# Nanobody design against a secreted protein from Methylovorus

Target, a Methylovorus secreted protein or one domain of it: MKHSWLSAALIAAFLAPLHSQADNSSTAAVQLIEVEDADCAINDGKLITLTNTQPQSGKVVWVDRWYLDKQTADHTKHVLDVEHPSASLGCSITRAGNQHWTIYSVTDLPG

Starting nanobody, numbered sequentially along the chain: EVQLVESGGGVVQPGGSLRLSCVASRIKVSLSVMAWYRQTPGNQRDWLATITPEGDLHYADSVKGRFTVSRDNAKNTVYLQMNSLRPEDTALYYCRDLLPNYWGQGTLVTVSS

Computed backbone of the complex, before any changes:
Amino acid sequence: MKHSWLSAALIAAFLAPLHSQADNSSTAAVQLIEVEDADCAINDGKLITLTNTQPQSGKVVWVDRWYLDKQTADHTKHVLDVEHPSASLGCSITRAGNQHWTIYSVTDLPG
Amino acid sequence: EVQLVESGGGVVQPGGSLRLSCVASRIKVSLSVMAWYRQTPGNQRDWLATITPEGDLHYADSVKGRFTVSRDNAKNTVYLQMNSLRPEDTALYYCRDLLPNYWGQGTLVTVSS
Repeated sequence: MKHSWLSAALIAAFLAPLHSQADNSSTAAVQLIEVEDADCAINDGKLITLTNTQPQSGKVVWVDRWYLDKQTADHTKHVLDVEHPSASLGCSITRAGNQHWTIYSVTDLPG
Repeated sequence: EVQLVESGGGVVQPGGSLRLSCVASRIKVSLSVMAWYRQTPGNQRDWLATITPEGDLHYADSVKGRFTVSRDNAKNTVYLQMNSLRPEDTALYYCRDLLPNYWGQGTLVTVSS
């Protein structure tokens, strides 16, 4: 007997989470975004960018790098504005292993 | 080398509509952060809209509700639909790949009464 479990549960599951995050607009403007990059693709990775998606309001962003899920000493500053809204951080997958970044802080650019 | 070619600019009356196109080469617009900007003489370029690889859309307050960014991945093209155009929308419009920071040459939009 095939169960009709697919029907009701699937509709409700996809609505909620992404829109309820709107209260954090300044942090939501700055995002870690994966983009295609030929060098990163060699190891089946993506280029991780730090992007101000609303760059009319400039941001100062600090990030931390994690290698094999352990925090490294790398703590880097990025100024993201209209002219330079995005910074490349590095490949998500390297020959030596996987890495990722976390946003430590986001503040408004003075002036 | 990456090239972004804007088209669809022209002269339109206030209240009219235009659709701008940005055809990209050597990148996939679906895997890039793409944006629209505009520039009036004597001013810095203003950001208008962003579309991310995930399909998230962001708009400047000055155009929200009137302009819509979209893309057609099969044609490797990003669009800016501009409705309810006003004389202050007169500008040179640019498509941009945010990283590694490529700009198109621009397409001129003139809204004249």

All structures and effects here come from comparing computed models, not from measurement.

## Trial 1: P53V

With P53V, predicted binding weakens sharply. In the parent, this CDR2 proline rests against target I33, whereas the variant cannot be placed reliably on the target. Valine is also nonpolar, so the cause may be the loss of proline's ring shape or its restraint on the loop. The starting design remains the parent.

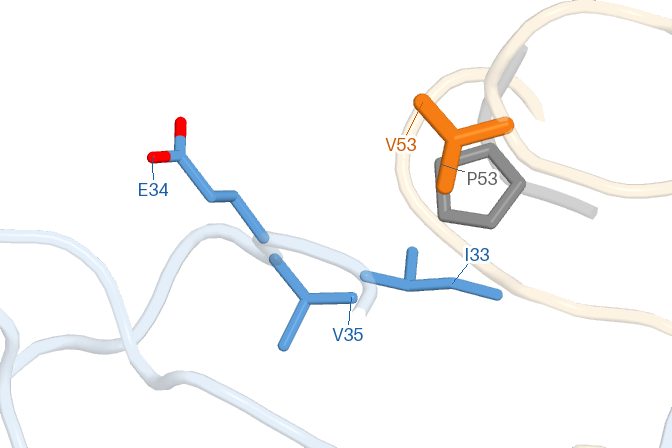
P53V near target I33, E34 and V35, with the old side chain gray, the new one orange and target residues blue. These views use one predicted model apiece and draw its polar contacts as dashes; only those that persist from model to model count as bonds in the text.

## Trial 2: L31A+S32Y+R96L+L99I

Due to L31A+S32Y+R96L+L99I, the modelled interaction is undermined. In CDR3, R96 hydrogen-bonds to the backbone of target V82 and E83 and lies against target P85. Leucine has no side-chain donor and makes no lasting contact. Binder I99 keeps target T49 and S86 but loses A87 and S88. In CDR1, A31 preserves the backbone bond to target E36, and Y32 only grazes the target. Losing arginine is the likeliest cause, though it is not isolated. The parent stays.

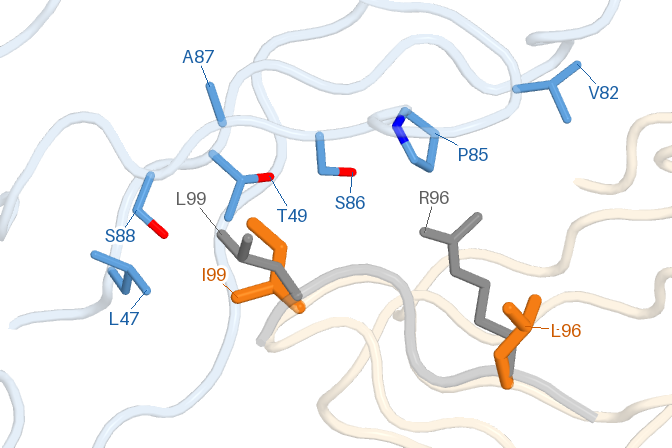
R96L and L99I near target T49, V82, P85 and S86 to S88.

## Trial 3: L31N

Binding by the L31N variant is predicted to far surpass that of the parent. Binder residue 31 still lies against target E36 and hydrogen-bonds to its backbone, and now also packs against target V35. Elsewhere, binder V33 gains target T51, L99 loses target S88, and framework Y37 loses its bond to target V82. A polar amide may suit this acidic edge better than leucine, but these mixed changes do not fully explain so large a gain. This variant becomes the parent.

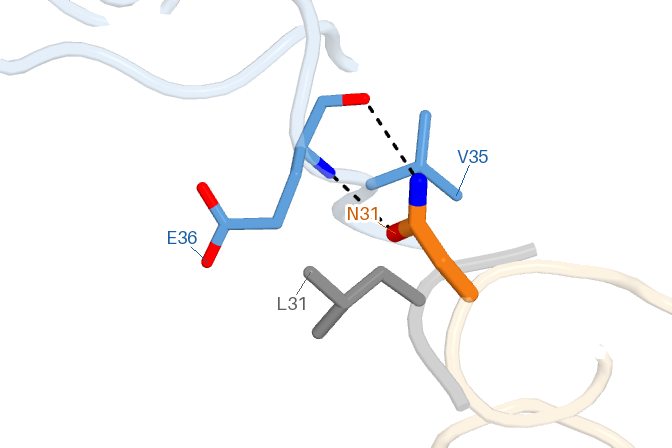
L31N beside target V35 and E36.

## Trial 4: V33G+L98F

If the binder takes V33G+L98F, its complex is expected to form less readily. In CDR1, V33 covers target I33 and T51, and glycine gives up both. In CDR3, F98 keeps leucine's contact with target P85 and adds T51 and P55. Binder Y37 and W47 also gain hydrogen bonds involving the backbone at target V82 and Q56. The additions may fail to repay the lost cover on target I33, or the ring may itself fit poorly. Neither substitution is kept.

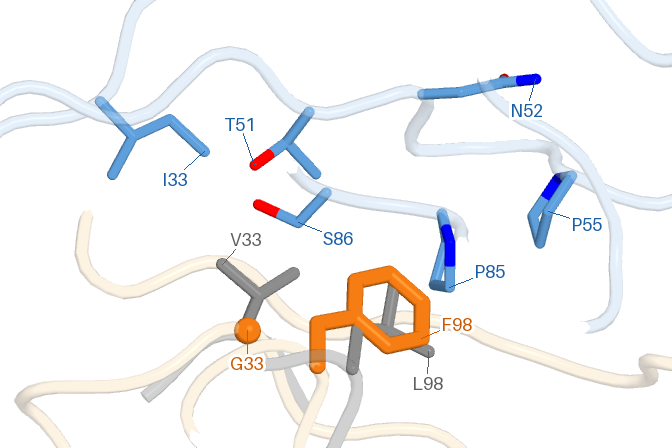
V33G and L98F among target I33, T51, P55 and P85.

## Trial 5: T52G+L57S

Once T52G+L57S is introduced, the nanobody is predicted to be a much weaker binder. Glycine removes the packing of binder T52 against target I33, and binder V33 slips off target T51. Binder residue 57 has no stable contact as leucine or serine. Uncovering target I33 is a plausible cause, although either substitution could also loosen CDR2. The parent is unchanged.

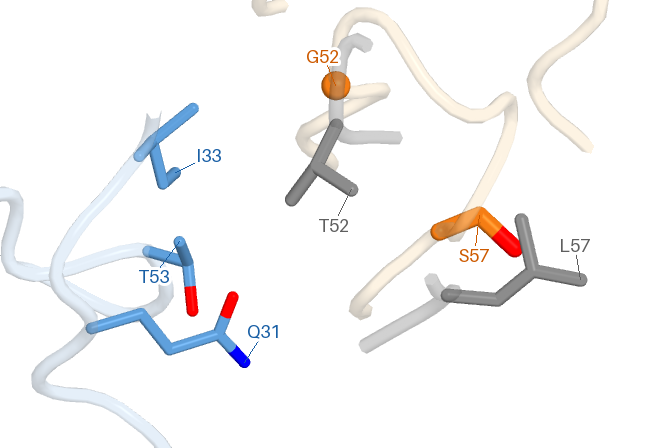
T52G and L57S near target Q31, I33 and T53.

## Trial 6: T50K

The T50K variant likely binds far more loosely than the parent. In CDR2, T50 sits against target T53 and hydrogen-bonds to its backbone. With lysine, the model finds no dependable binding arrangement. A long, charged side chain probably cannot fit where a short hydroxyl meets the target backbone. T50 stays.

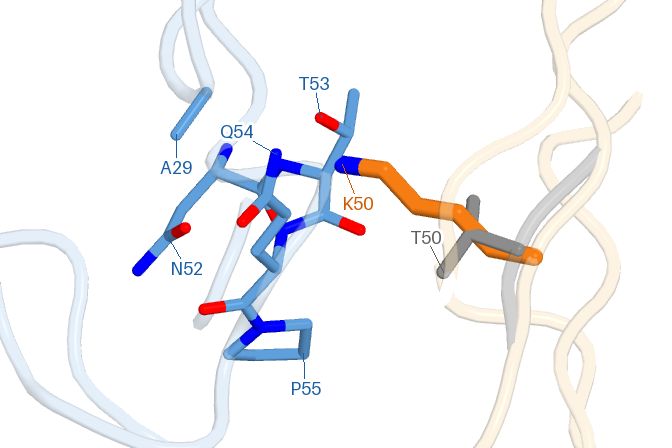
T50K, laid onto the parent's pose, near target N52, T53, Q54 and P55.

## Trial 7: N31A+E54A+H58F+L99I

With N31A+E54A+H58F+L99I, predicted binding improves. In CDR2, F58 gives up histidine's hydrogen bonds to target T53 and Q54 but still packs against both. Binder A31 loses target V35 and bonds to E36 backbone to backbone, while I99 adds target A87 to T49 and S86. Binder residue 54 has no stable contact before or after. Binder Y37 regains its bond to target V82, while V33 and T50 lose packing against target T51 and T53, respectively.

No substitution can take sole credit. A31 and I99 also appear in trial 2, which strengthens the suspicion that R96L or S32Y causes the setback there. All four substitutions are carried forward.

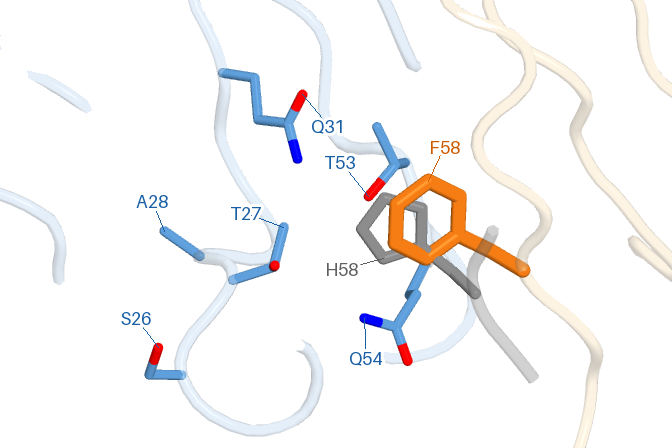
H58F near target Q31, T53 and Q54.

## Trial 8: V33D+T52S

Due to V33D+T52S, the predicted interaction is severely undermined. Both binder residues pack against target I33 in the parent, and the variant has no trustworthy pose. Aspartate would put a charge beside that hydrocarbon side chain, and serine lacks threonine's methyl group. Either could spoil the nonpolar contact, and neither is kept.

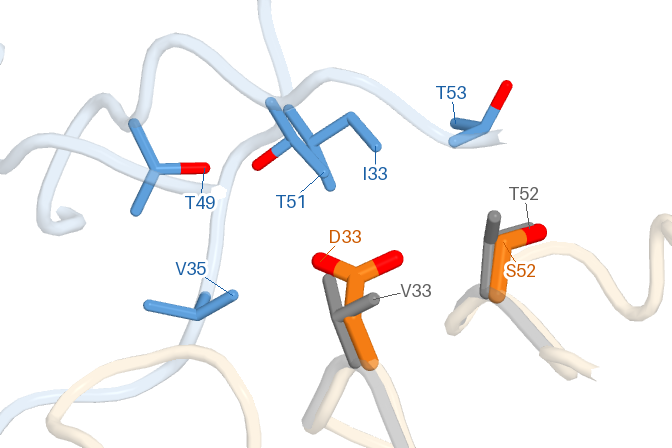
V33D and T52S, laid onto the parent's pose, near target I33, V35 and T51.

## Trial 9: L57I+F58Y

Binding by the L57I+F58Y variant is predicted to surpass that of the parent. Binder Y58 keeps the ring against target T53 and Q54 and adds a hydrogen bond to target Q31, a natural partner for its hydroxyl. Binder residue 57 still has no stable contact. Tyrosine is therefore the likelier source of the gain, though I57 could help shape CDR2. Both enter the parent.

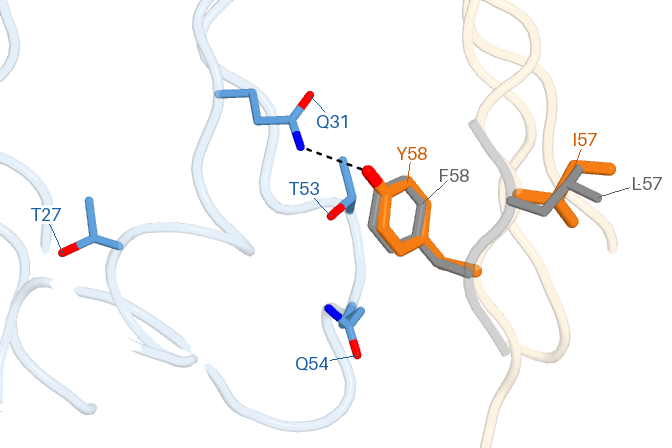
L57I and F58Y near target Q31, T53 and Q54.

## Trial 10: V33R+L98R

If the binder takes V33R+L98R, its complex is expected to form far less readily. In the parent, V33 meets target I33, and L98 lies against target P85 and S86. The variant cannot be positioned with confidence. These uncharged surfaces probably accommodate long, charged side chains poorly, though the two substitutions cannot be separated. The parent stays.

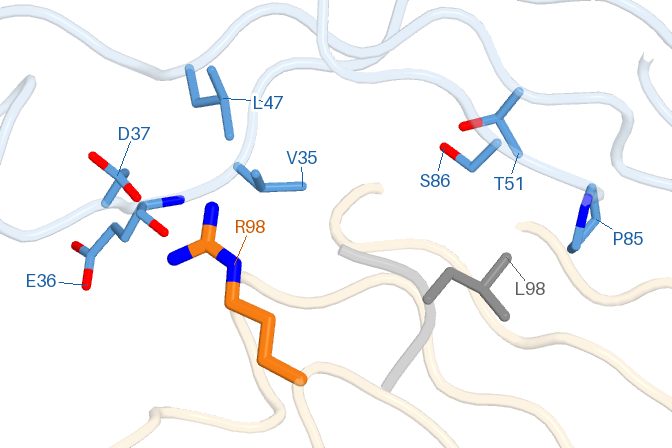
L98R, laid onto the parent's pose, near target E36, D37, P85 and S86.

## Trial 11: K28R

Once K28R is introduced, the nanobody is predicted to be neither a tighter nor a weaker binder. In CDR1, K28 only brushes target E36, whereas arginine forms a salt bridge with it. At the interface rim, such a pair may earn little because water already solvates both charges. K28 is retained.

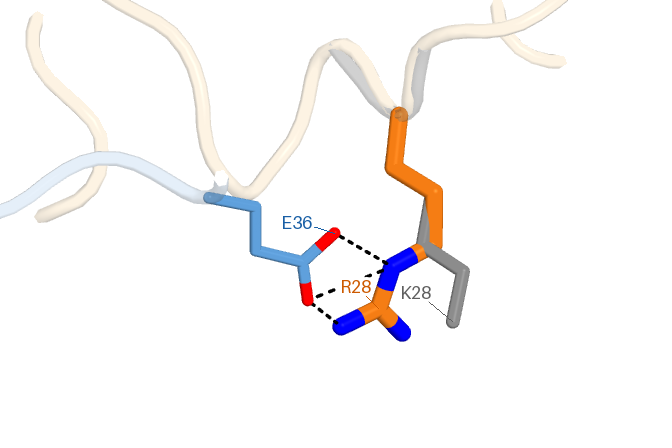
K28R beside target E36, with the parent laid onto the variant's pose.

## Trial 12: S32T

The S32T variant likely binds on a par with the parent. Serine and threonine both just skim target V35, so the added methyl group appears to find little to pack against. Binder I99 loses target A87 without evident cost. S32 stays.

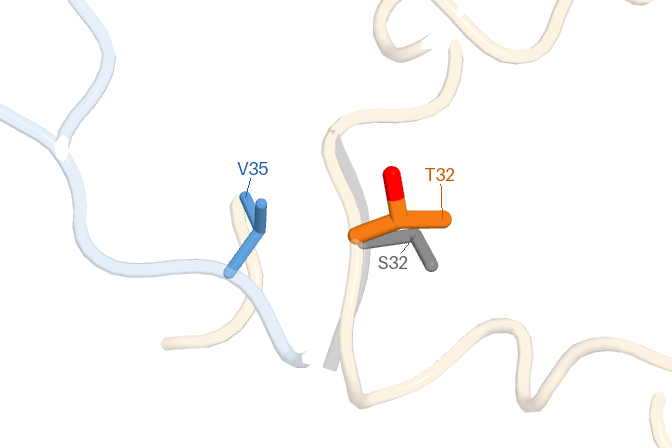
S32T beside target V35.

## Trial 13: S32R+V33A+Y59F+R96I

With S32R+V33A+Y59F+R96I, predicted binding weakens greatly. Binder I96 loses arginine's bonds to the backbone of target V82 and E83, along with its contact with P85. Nearby, binder L98 comes away from target P85 and S86. Binder A33 no longer reaches target I33 and only grazes V35. Binder R32 gains a bond to the backbone of target E36, while binder residue 59 has no stable contact either way. The losses at 33 and 96 probably dominate, echoing trials 2 and 4. Nothing is carried forward.

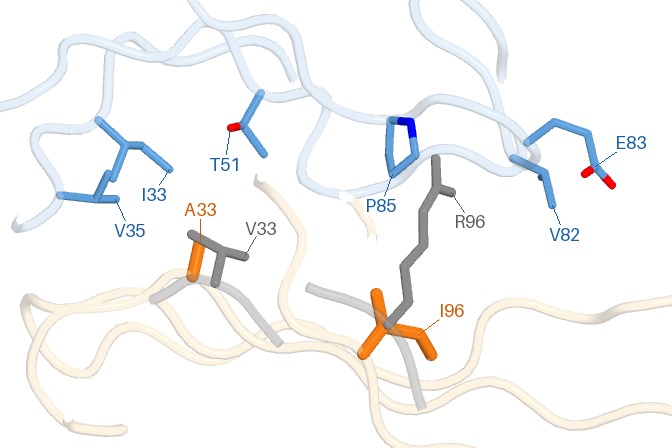
V33A and R96I near target I33, V35, V82, E83 and P85.

## Trial 14: K28S

Due to K28S, the binder loses a positive charge, yet the modelled interaction is essentially undisturbed. Serine, like lysine, makes only glancing contact with target E36. Together with trial 11, this suggests that charge at binder position 28 matters little. The parent is unchanged.

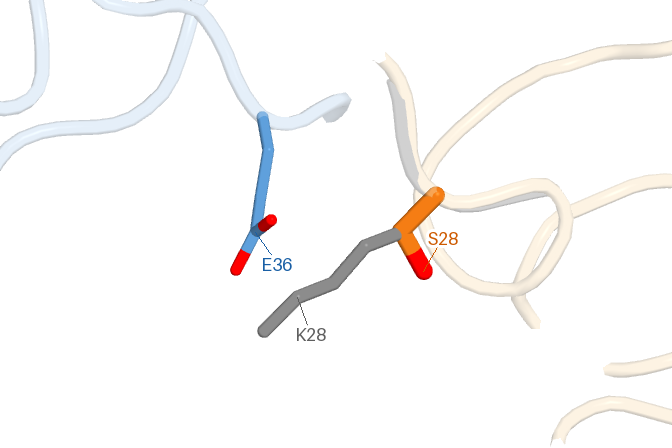
K28S beside target E36.

## Trial 15: R96H+I99S

Binding by the R96H+I99S variant is predicted to trail far behind that of the parent. Binder H96 still meets target P85 but, being shorter than arginine, seems unable to reach the backbone of V82 and E83. Binder S99 trades packing across target T49, S86 and A87 for a hydrogen bond to S88. Either loss could matter, and the new bond does not appear to compensate. Neither substitution is kept.

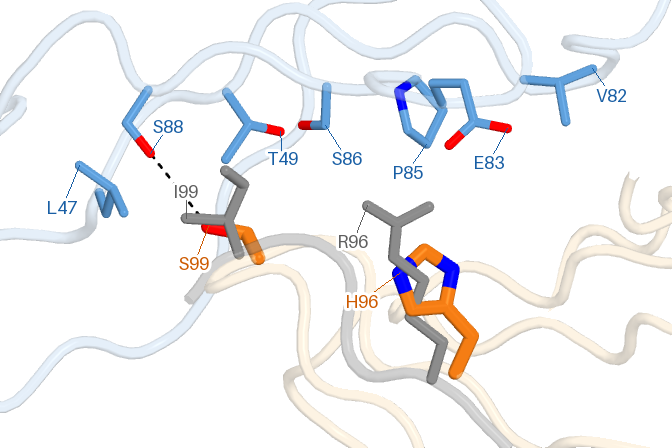
R96H and I99S near target T49, V82, E83, P85, S86 and S88.

## Trial 16: Y58H+I99L

If the binder takes Y58H+I99L, its complex is expected to form less readily. Both positions revert to their starting residues. Binder H58 still packs against target T53 and Q54 but lacks the bond to Q31. Binder L99 keeps target T49 and A87 and exchanges S86 for S88. The result fits the inferred value of tyrosine in trial 9, though leucine may share the blame. The parent stays.

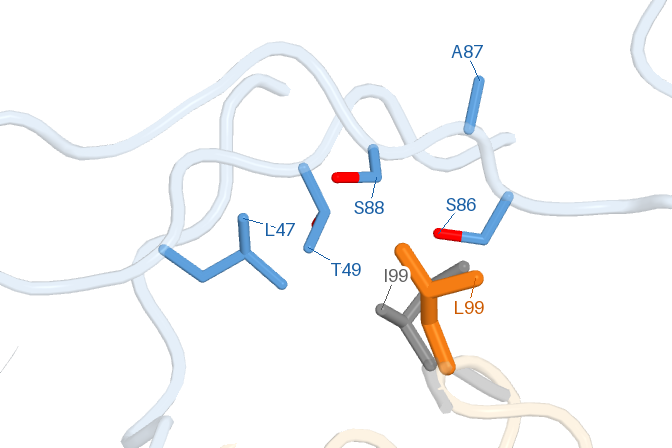
I99L near target T49, S86, A87 and S88.

## The best design

The design from trial 9 is the best overall. It carries L31A+E54A+L57I+H58Y+L99I relative to the start, has a confidently modelled interface, and is predicted to bind far better.

Final sequence: EVQLVESGGGVVQPGGSLRLSCVASRIKVSASVMAWYRQTPGNQRDWLATITPAGDIYYADSVKGRFTVSRDNAKNTVYLQMNSLRPEDTALYYCRDLIPNYWGQGTLVTVSS

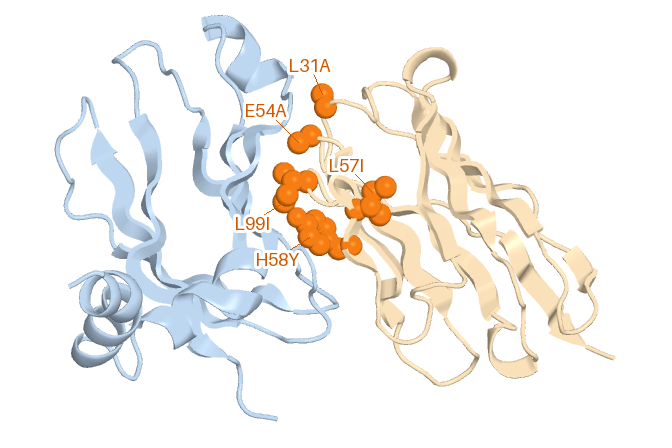
The final complex, with the target pale blue, the binder pale orange and side chains that differ from the start as orange spheres.

## What the predictions favor

The predictions favor compact, uncharged cover over target I33, supplied by binder V33, T52 and P53. Every variant that changes one of these fares worse, although only P53V is tested alone. Glycine, smaller side chains and charges are best avoided here.

Around target V82, E83 and P85, the models favor binder R96, whose long side chain donates hydrogen bonds to the backbone, supported by framework Y37. Variants with leucine, isoleucine or histidine at 96 all lose ground, always alongside other substitutions. Binder L98 and I99 supply aliphatic packing across target P85, S86, A87 and T49, and variants with arginine at 98 or serine at 99 fare poorly.

Around target T53 and Q54, the favored arrangement is a short hydroxyl at binder 50, where lysine is strongly disfavored, and an aromatic ring at 58, preferably tyrosine reaching target Q31. Framework W47 covers target Q54 to Q56 alongside them.

At binder 31, asparagine is clearly favored over leucine, and the best design carries alanine, with all three bonding to the backbone of target E36. Binder positions 28 and 32 tolerate the single substitutions tried but gain nothing from them. The predictions favor preserving the central packing and backbone hydrogen bonds over adding charge pairs at the rim.